Q: The target is phosphopantetheine adenylyltransferase from Porphyromonas cangingivalis, and the starting design is a 65-residue minibinder.

Target: MTNNEQTSPKVGIYAGSFDPFTIGHVDIVQRALRLVDTLHIVIGVNPRKASFIPSDERLKTIQELYSDNPHIVVALNEGLTATYAKANGATVLIRGIRNVTDMEYERSMADIHLTHFGLDTILLFSSPELAGISSSVVRELATFGEDYSRYIP

Starting design: NKFVKVAKEIRKLDEDDPEAQKLLIKLLKIYDDGEYDDEDVDEKLEELFQEVKELKKEEEEERRR

Predicted structure:
Amino acid sequence: MTNNEQTSPKVGIYAGSFDPFTIGHVDIVQRALRLVDTLHIVIGVNPRKASFIPSDERLKTIQELYSDNPHIVVALNEGLTATYAKANGATVLIRGIRNVTDMEYERSMADIHLTHFGLDTILLFSSPELAGISSSVVRELATFGEDYSRYIP
Amino acid sequence: NKFVKVAKEIRKLDEDDPEAQKLLIKLLKIYDDGEYDDEDVDEKLEELFQEVKELKKEEEEERRR
């Protein structure tokens, strides 16, 4: 039986610590799904670093958030994102950016990913109303005992 | 921007040198794990920058032999 060749689905990676996952990340995921057939949300794990939320809890929460979406895979990764991408047939990295001051280093890192791993990088600007939201802002609010629930999906 | 500085200096190292490859892997891991405003990224990048400077000194000394 001869297989018919089909265009391979485009698999993208959205990597980060997601500590915690925020409505800003939700926006980037939604926009990234317009560009790829499958998106892997890849949770970076550093066992030497104290986290705000344990990695297994981050994984569970994000998996539940997207449980009805067959185009999303959620995984933990302790290694390089580029290694994960190769093992999973991904060809593009998705990065959310909030301002232009980060473009120089994103360009440098994109060049490295392309030349060493064959991975293109897609940069998505945060929606203007969400640009002030980040995991570090949420963690800072928590440090001061402030309510951050409206920033969590 | 410290990422830009570190990336430029790593790319000047001998890419076949196993020590240069280790420094590149460290840079990639910092990039993977961090957001721009994460509180520990600057510290990690400064440590990596010092490692890059040290390797450059070793390469310059080898050229003098």
């Amino acid at each position: 039986m001869t297989n018919n060749e089909q265009t391979s689905p485009k698999v993208g990676i959205y990597a980060g610590s997601f500590d915690p996952f925020t409505i800003g990340h939700v926006d980037i995921v939604q926009r990234a799904l317009r560009l790829v057939d499958t998106l892997h949300i890849v949770i970076g794990v550093n066992p030497r670093k104290a986290s705000f939320i344990p990695s297994d809890e981050r994984l569970k929460t994000i998996q539940e958030l997207y449980s009805d979406n067959p185009h999303i895979v959620v995984a933990l990764n302790e290694g390089l994102t580029a290694t994960y991408a190769k093992a999973n047939g991904a060809t593009v990295l998705i990065r959310g950016i909030r301002n232009v001051t980060d473009m120089e280093y994103e360009r440098s890192m994109a060049d490295i990913h392309l030349t060493h791993f064959g991975l293109d990088t897609i940069l998505l600007f945060s929606s203007p109303e969400l640009a002030g939201i980040s995991s570090s802002v949420v963690r800072e609010l928590a440090t001061f005992g402030e309510d951050y629930s409206r920033y969590i999906p | 921007n410290k990422f830009v500085k570190v990336a430029k200096e790593i790319r000047k190292l001998d890419e076949d040198d196993p020590e240069a490859q280790k420094l590149l892997i460290k840079l990639l891991k910092i990039y993977d794990d961090g957001e721009y405003d994460d509180e520990d990224v600057d510290e990690k990048l400064e440590e990596l920058f010092q490692e890059v400077k040290e390797l450059k000194k070793e390469e310059e000394e080898e050229r003098r032999r």

How does the design sit on the target?

A: All structures and outcomes here are model predictions, with no experiment behind them. The binder's first helix rests F3 against target Y105 and pairs R11 with target D111. Its second helix lays L24, I25, L27 and L28 across a largely hydrophobic patch formed by target L80, M109, I112, H113, H116 and F117. Binder Y31 hydrogen-bonds to target R95 and E106, binder D32 does so to target T81, and the loop that follows reaches target R139.

Q: What does F3T do in the binder's first helix?

A: Predicted affinity is about unchanged, so the starting design remains the current lead. Threonine still meets target Y105, although binder Y36 loses its contacts with target Y105 and E106. An aromatic ring seems dispensable at position 3.

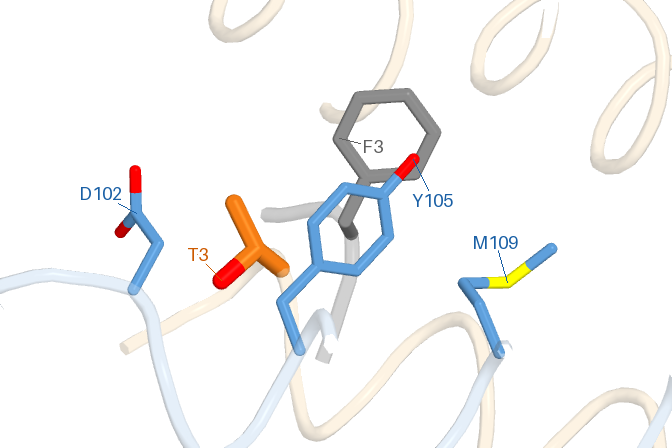
F3T beside target D102, Y105 and M109, with the old side chain gray, the new one orange and target residues blue. Dashes in these pictures mark polar contacts in a single prediction; a bond that most other predictions lack is treated as absent in the text.

Q: What about R11Q+I25V+E35G?

A: Predicted affinity rises, and this variant becomes the current lead. Position 11 gives up its salt bridge to target D111, and the glutamine only grazes target I112. V25 keeps the contact with target L80, while loop position 35 is marginal before and after. Binder D33 now meets target N46, and the backbone of binder D37 bonds to target R139. The gain cannot be assigned to any one edit.

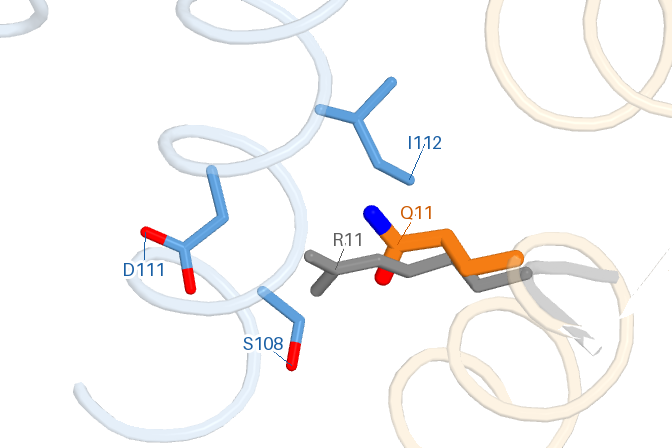
R11Q with target S108, D111 and I112.

Q: How does N1L+V4G+E39Q compare?

A: It is expected to be a weaker binder and is dropped. V4 lay against target E104 and Y105, whereas glycine only brushes target S108. Q39 lacks the charge that paired with target R139, and L1 finds no lasting partner. Lost packing, the lost salt bridge or glycine's tendency to loosen a helix could each contribute.

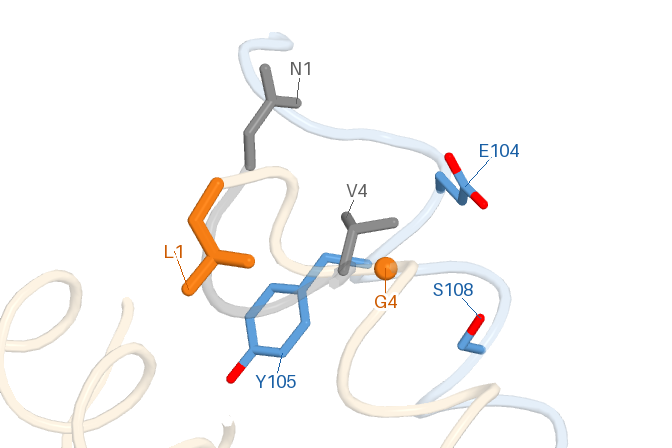
V4G and N1L with target E104, Y105 and S108.

Q: And V25W+Y36F+D38E?

A: Predicted affinity falls, so the current lead stays. W25 still touches target L80, but the ring at position 36 leaves target Y105 for target A15, G16, S17 and G44. The salt bridges from binder positions 38 and 39 to target K49 and R139 disappear. The binder appears to shift, perhaps to accommodate the bulky tryptophan.

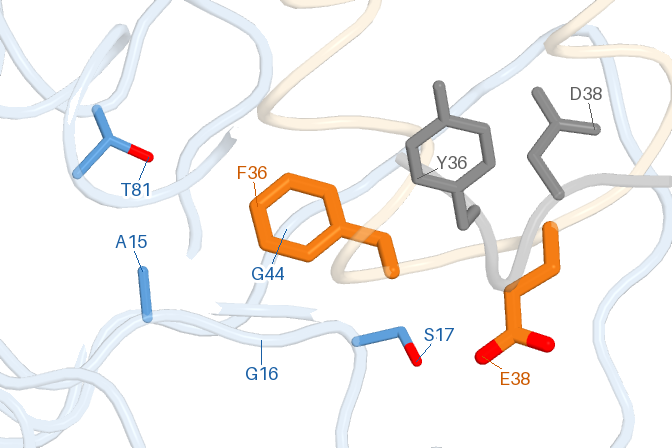
Y36F and D38E near target A15, G16, S17, G44 and T81, with the old binder laid onto the new pose.

Q: What happens with A7G+L28V+E39S?

A: The score is roughly level, and the edits are not kept. The shorter V28 holds target L80 but no longer reaches H113 or F117. G7 loses a faint contact, and S39 loses the salt bridge to target R139. The contacts do not explain why these losses cost so little.

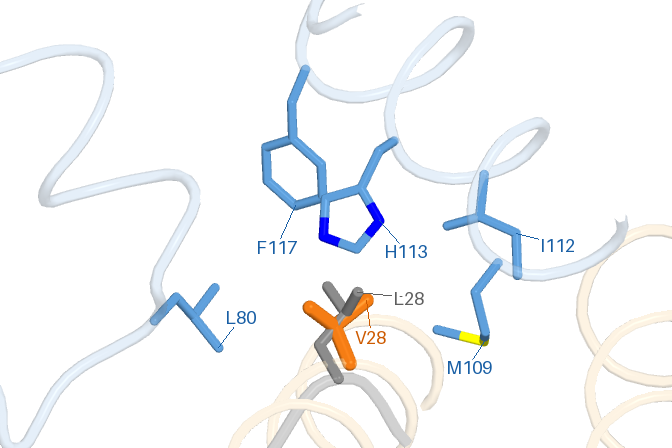
L28V with target L80, M109, I112, H113 and F117.

Q: What comes of L27F+G35T+D38M?

A: This combination is predicted to impair binding severely and is discarded. F27 extends from target M109 to I112, while binder L24 loses I112 and binder Y31 loses its packing against target R95. M38 forfeits the salt bridge to target K49, and T35 hardly engages the target. The larger ring may crowd the central patch, though the loop edits could share the blame.

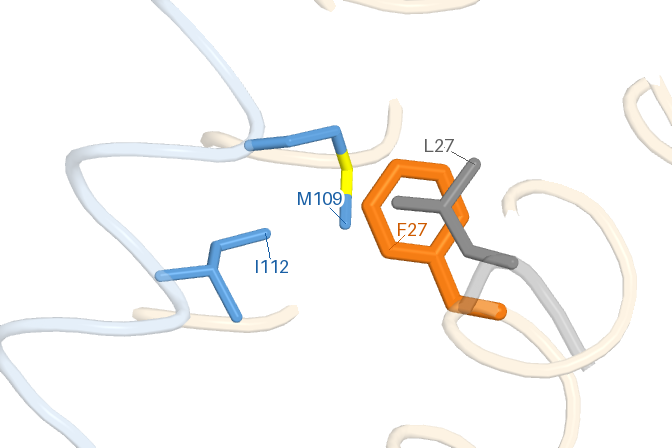
L27F with target M109 and I112.

Q: What does L24A do in the second helix?

A: Predicted affinity is higher, making this the current lead. Leucine touched target I112 and H116, and alanine keeps only H116. However, binder A7 now settles against target S108 and I112, and binder I10 also reaches I112. Removing bulk probably lets the first helix approach the target, which seems to outweigh the loop bonds lost at target R139.

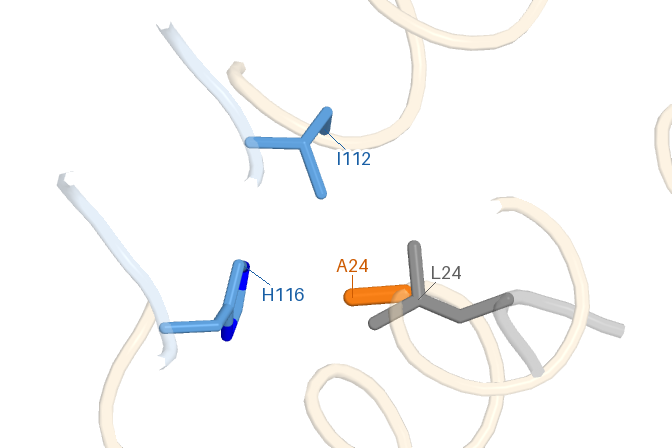
L24A with target I112 and H116.

Q: How about E15N, in the loop between those helices?

A: Predicted affinity holds steady, and E15 stays. Either side chain rests against target T115, so the negative charge appears to matter little.

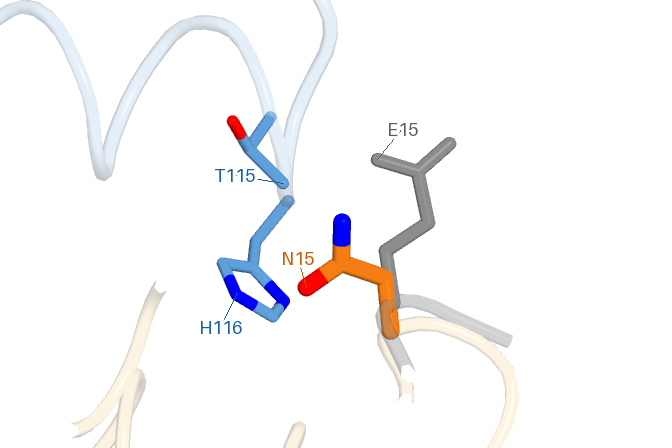
E15N with target T115 and H116.

Q: And D40E?

A: There is no real change by the score, and the edit is not adopted. Aspartate has no consistent partner, and the longer glutamate only skims target K49.

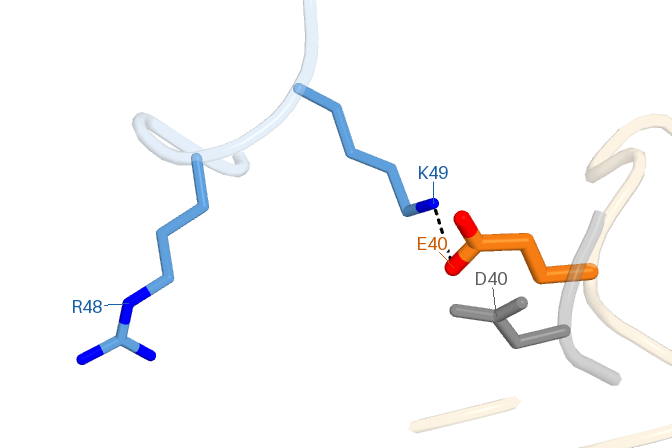
D40E with target R48 and K49.

Q: Where does F3T+G34P+Y36I land?

A: Its predicted affinity is similar to that of the current lead, which stays. T3 keeps target Y105 but loses M109. P34 adds contacts with target G44, V45 and N46, while I36 leaves target Y105 and binder D37 loses a salt bridge to target R139. Gains and losses may cancel.

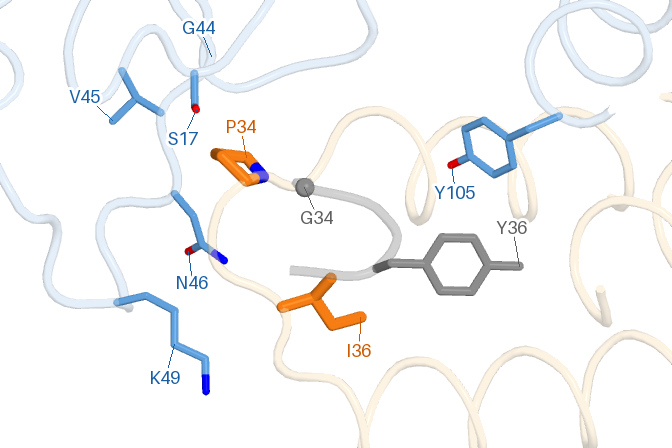
G34P and Y36I with target S17, G44, V45, N46, K49 and Y105.

Q: What is the result of F3Y+I10A+Y31L?

A: Predicted affinity falls sharply, and the variant is set aside. L31 still touches target Y105 and M109, but without a hydroxyl it cannot hydrogen-bond to target R95 and E106. A10 falls short of target I112, and binder A7 and Q11 lose that residue too. Y3 adds a contact with target S108. Both the polar anchor and the first helix's packing suffer, so either could explain the drop.

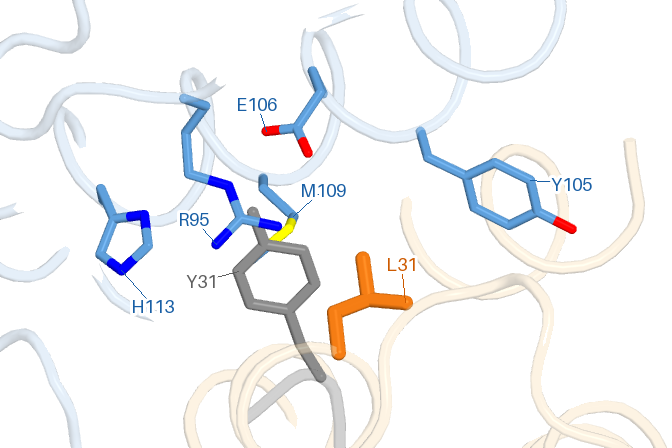
Y31L with target R95, Y105, E106, M109 and H113.

Q: And A7L+I10A+E15D?

A: It is expected to be a much weaker binder, so nothing carries forward. L7 still meets target S108 and I112, but A10 loses I112, D15 loses target T115, and binder Q11 lets go of both. Leucine may prop the helix away from the target. I10A features in this large drop and the previous one, which is suggestive but does not isolate it.

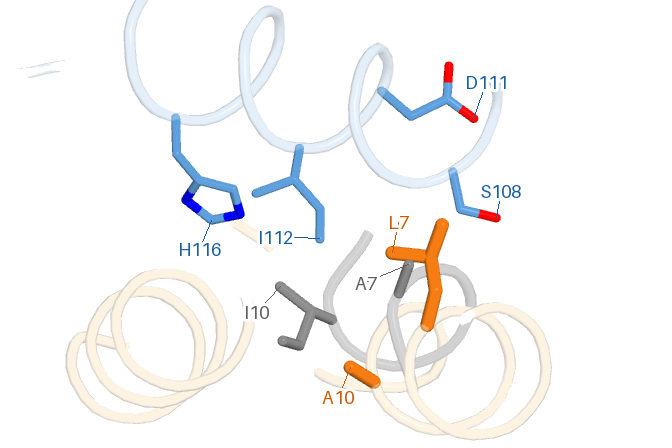
A7L and I10A with target S108, D111, I112 and H116.

Q: What does K44R do in the binder's third helix?

A: Predicted affinity hardly moves, and K44 is retained. Lysine makes no lasting target contact, and arginine merely brings its positive charge near that of target R48, with no evident penalty.

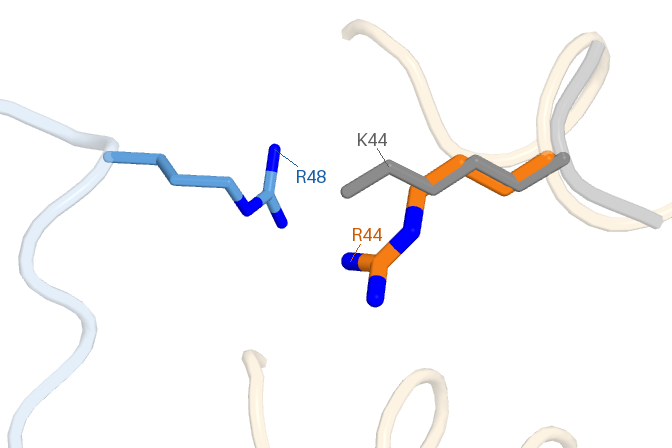
K44R with target R48.

Q: What about Y36F alone?

A: It is about equal by the score, leaving the current lead in place. Either ring lies against target Y105, so the hydroxyl seems unnecessary. This suggests that the loss with V25W+Y36F+D38E involved the other edits, although that variant came from an earlier lead.

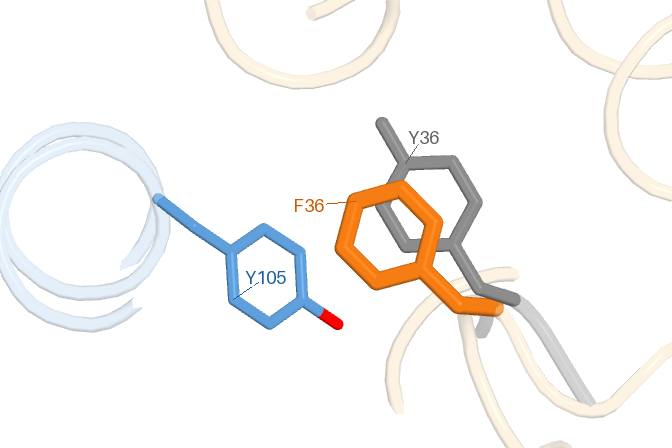
Y36F with target Y105.

Q: How does A7Q fare?

A: Predicted affinity is lower, so alanine stays. Glutamine still contacts target S108 and I112, but binder I10 and Q11 lose I112, and Q11 loses its hydrogen bond to target T115. A long side chain here probably acts as a wedge. That fits the drop with the leucine-containing variant and the earlier tolerance of glycine.

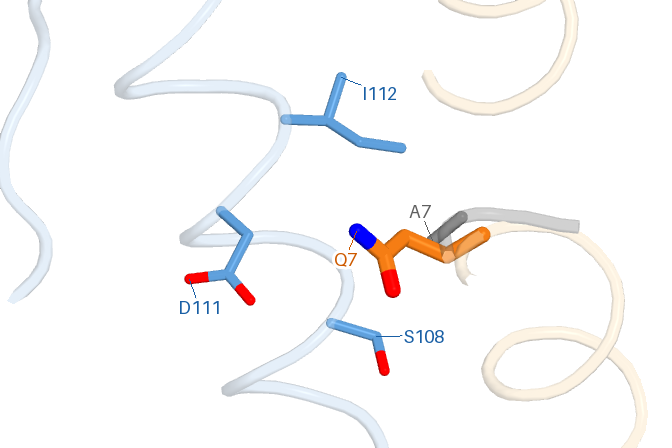
A7Q with target S108, D111 and I112.

Q: What follows from F3L+V4M+A24G?

A: The variant is far inferior by the score and is not kept. L3 and M4 retain their predecessors' target partners, Y105 and M109 for the former and E104 for the latter. G24 has only glancing contact with target H116 and I112, and binder Q11 loses packing against target T115. Glycine may leave a gap or destabilize the helix, but these modest contact changes do not fully explain so large a drop.

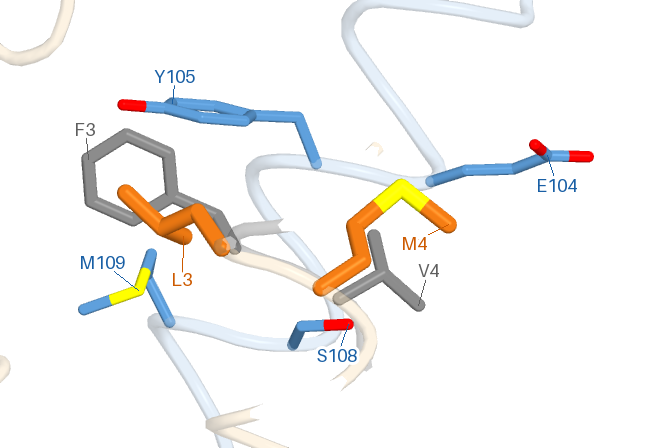
F3L and V4M with target E104, Y105, S108 and M109.

Q: And A20V, in the second helix?

A: Predicted affinity stays about where it was, and the edit is left out. Both residues only brush target H116, so the extra bulk finds little to do.

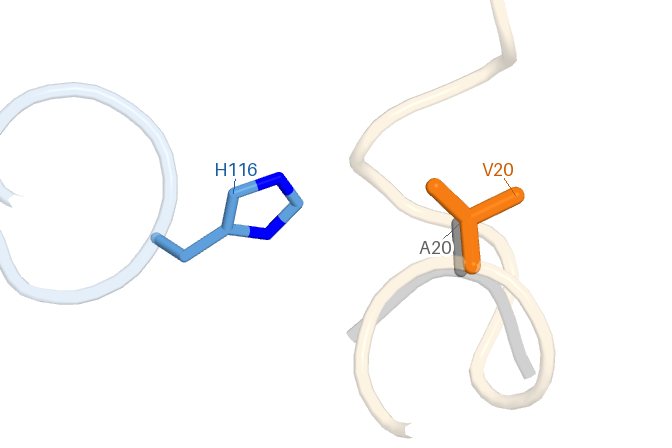
A20V with target H116.

Q: What does D37S do?

A: It leaves predicted affinity essentially the same and is not carried forward. Aspartate has a salt bridge to target R139 and a backbone hydrogen bond to target K49, and serine keeps neither. These loop interactions may be worth little because water competes for them.

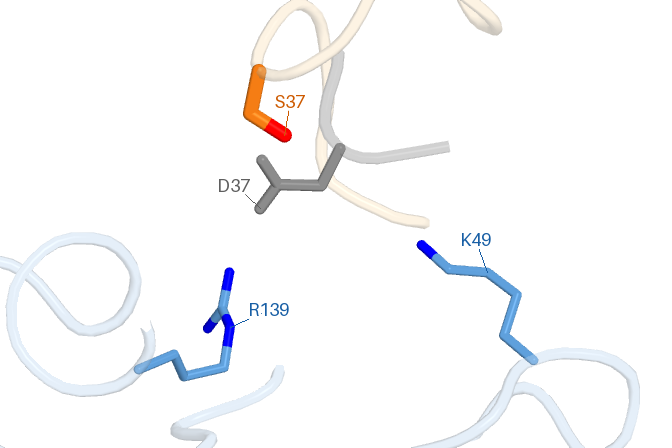
D37S with target K49 and R139.

Q: Which design is best overall?

A: The one carrying R11Q+L24A+I25V+E35G. Its predicted affinity is far higher than the starting design's, and its interface is modelled with confidence.

Final design: NKFVKVAKEIQKLDEDDPEAQKLAVKLLKIYDDGGYDDEDVDEKLEELFQEVKELKKEEEEERRR

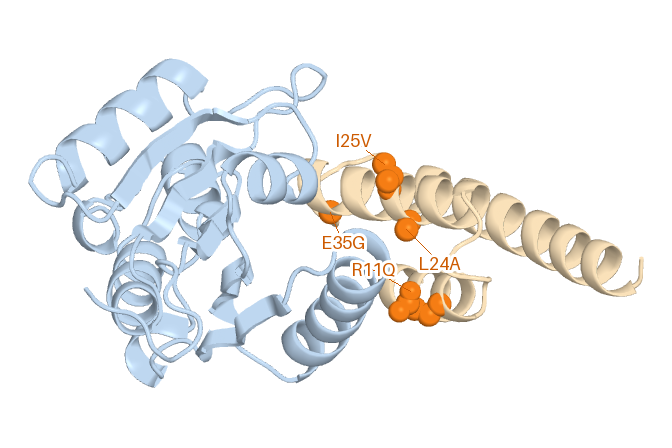
The whole final complex, with the target pale blue, the binder pale orange and side chains that differ from the start as orange spheres.

Q: What does this target want from a binder?

A: The predictions favor two helices fitted closely around target I112. On the binder, that means alanine at positions 7 and 24, apparently leaving room for hydrophobic I10 to reach I112 and for Q11 to hydrogen-bond to target T115 and the backbone of target D111. Aliphatic side chains at binder positions 25, 27 and 28 cover target L80, M109, H113 and F117. Binder Y31 supplies a ring and a hydroxyl for target R95 and E106, though it is only ever replaced alongside other edits. Binder K29 and D32 bond to target E78 and T81, but are never varied.

The predictions disfavor long side chains at position 7 and a return to leucine at 24. Less certainly, since the edits come in groups, they argue against glycine at 4 or 24, alanine at 10, large aromatics at 25 or 27, and leucine at 31. Positions 3, 15, 20, 36, 37, 40 and 44 each tolerate a substitution, and a close helical fit appears to count for more than peripheral salt bridges.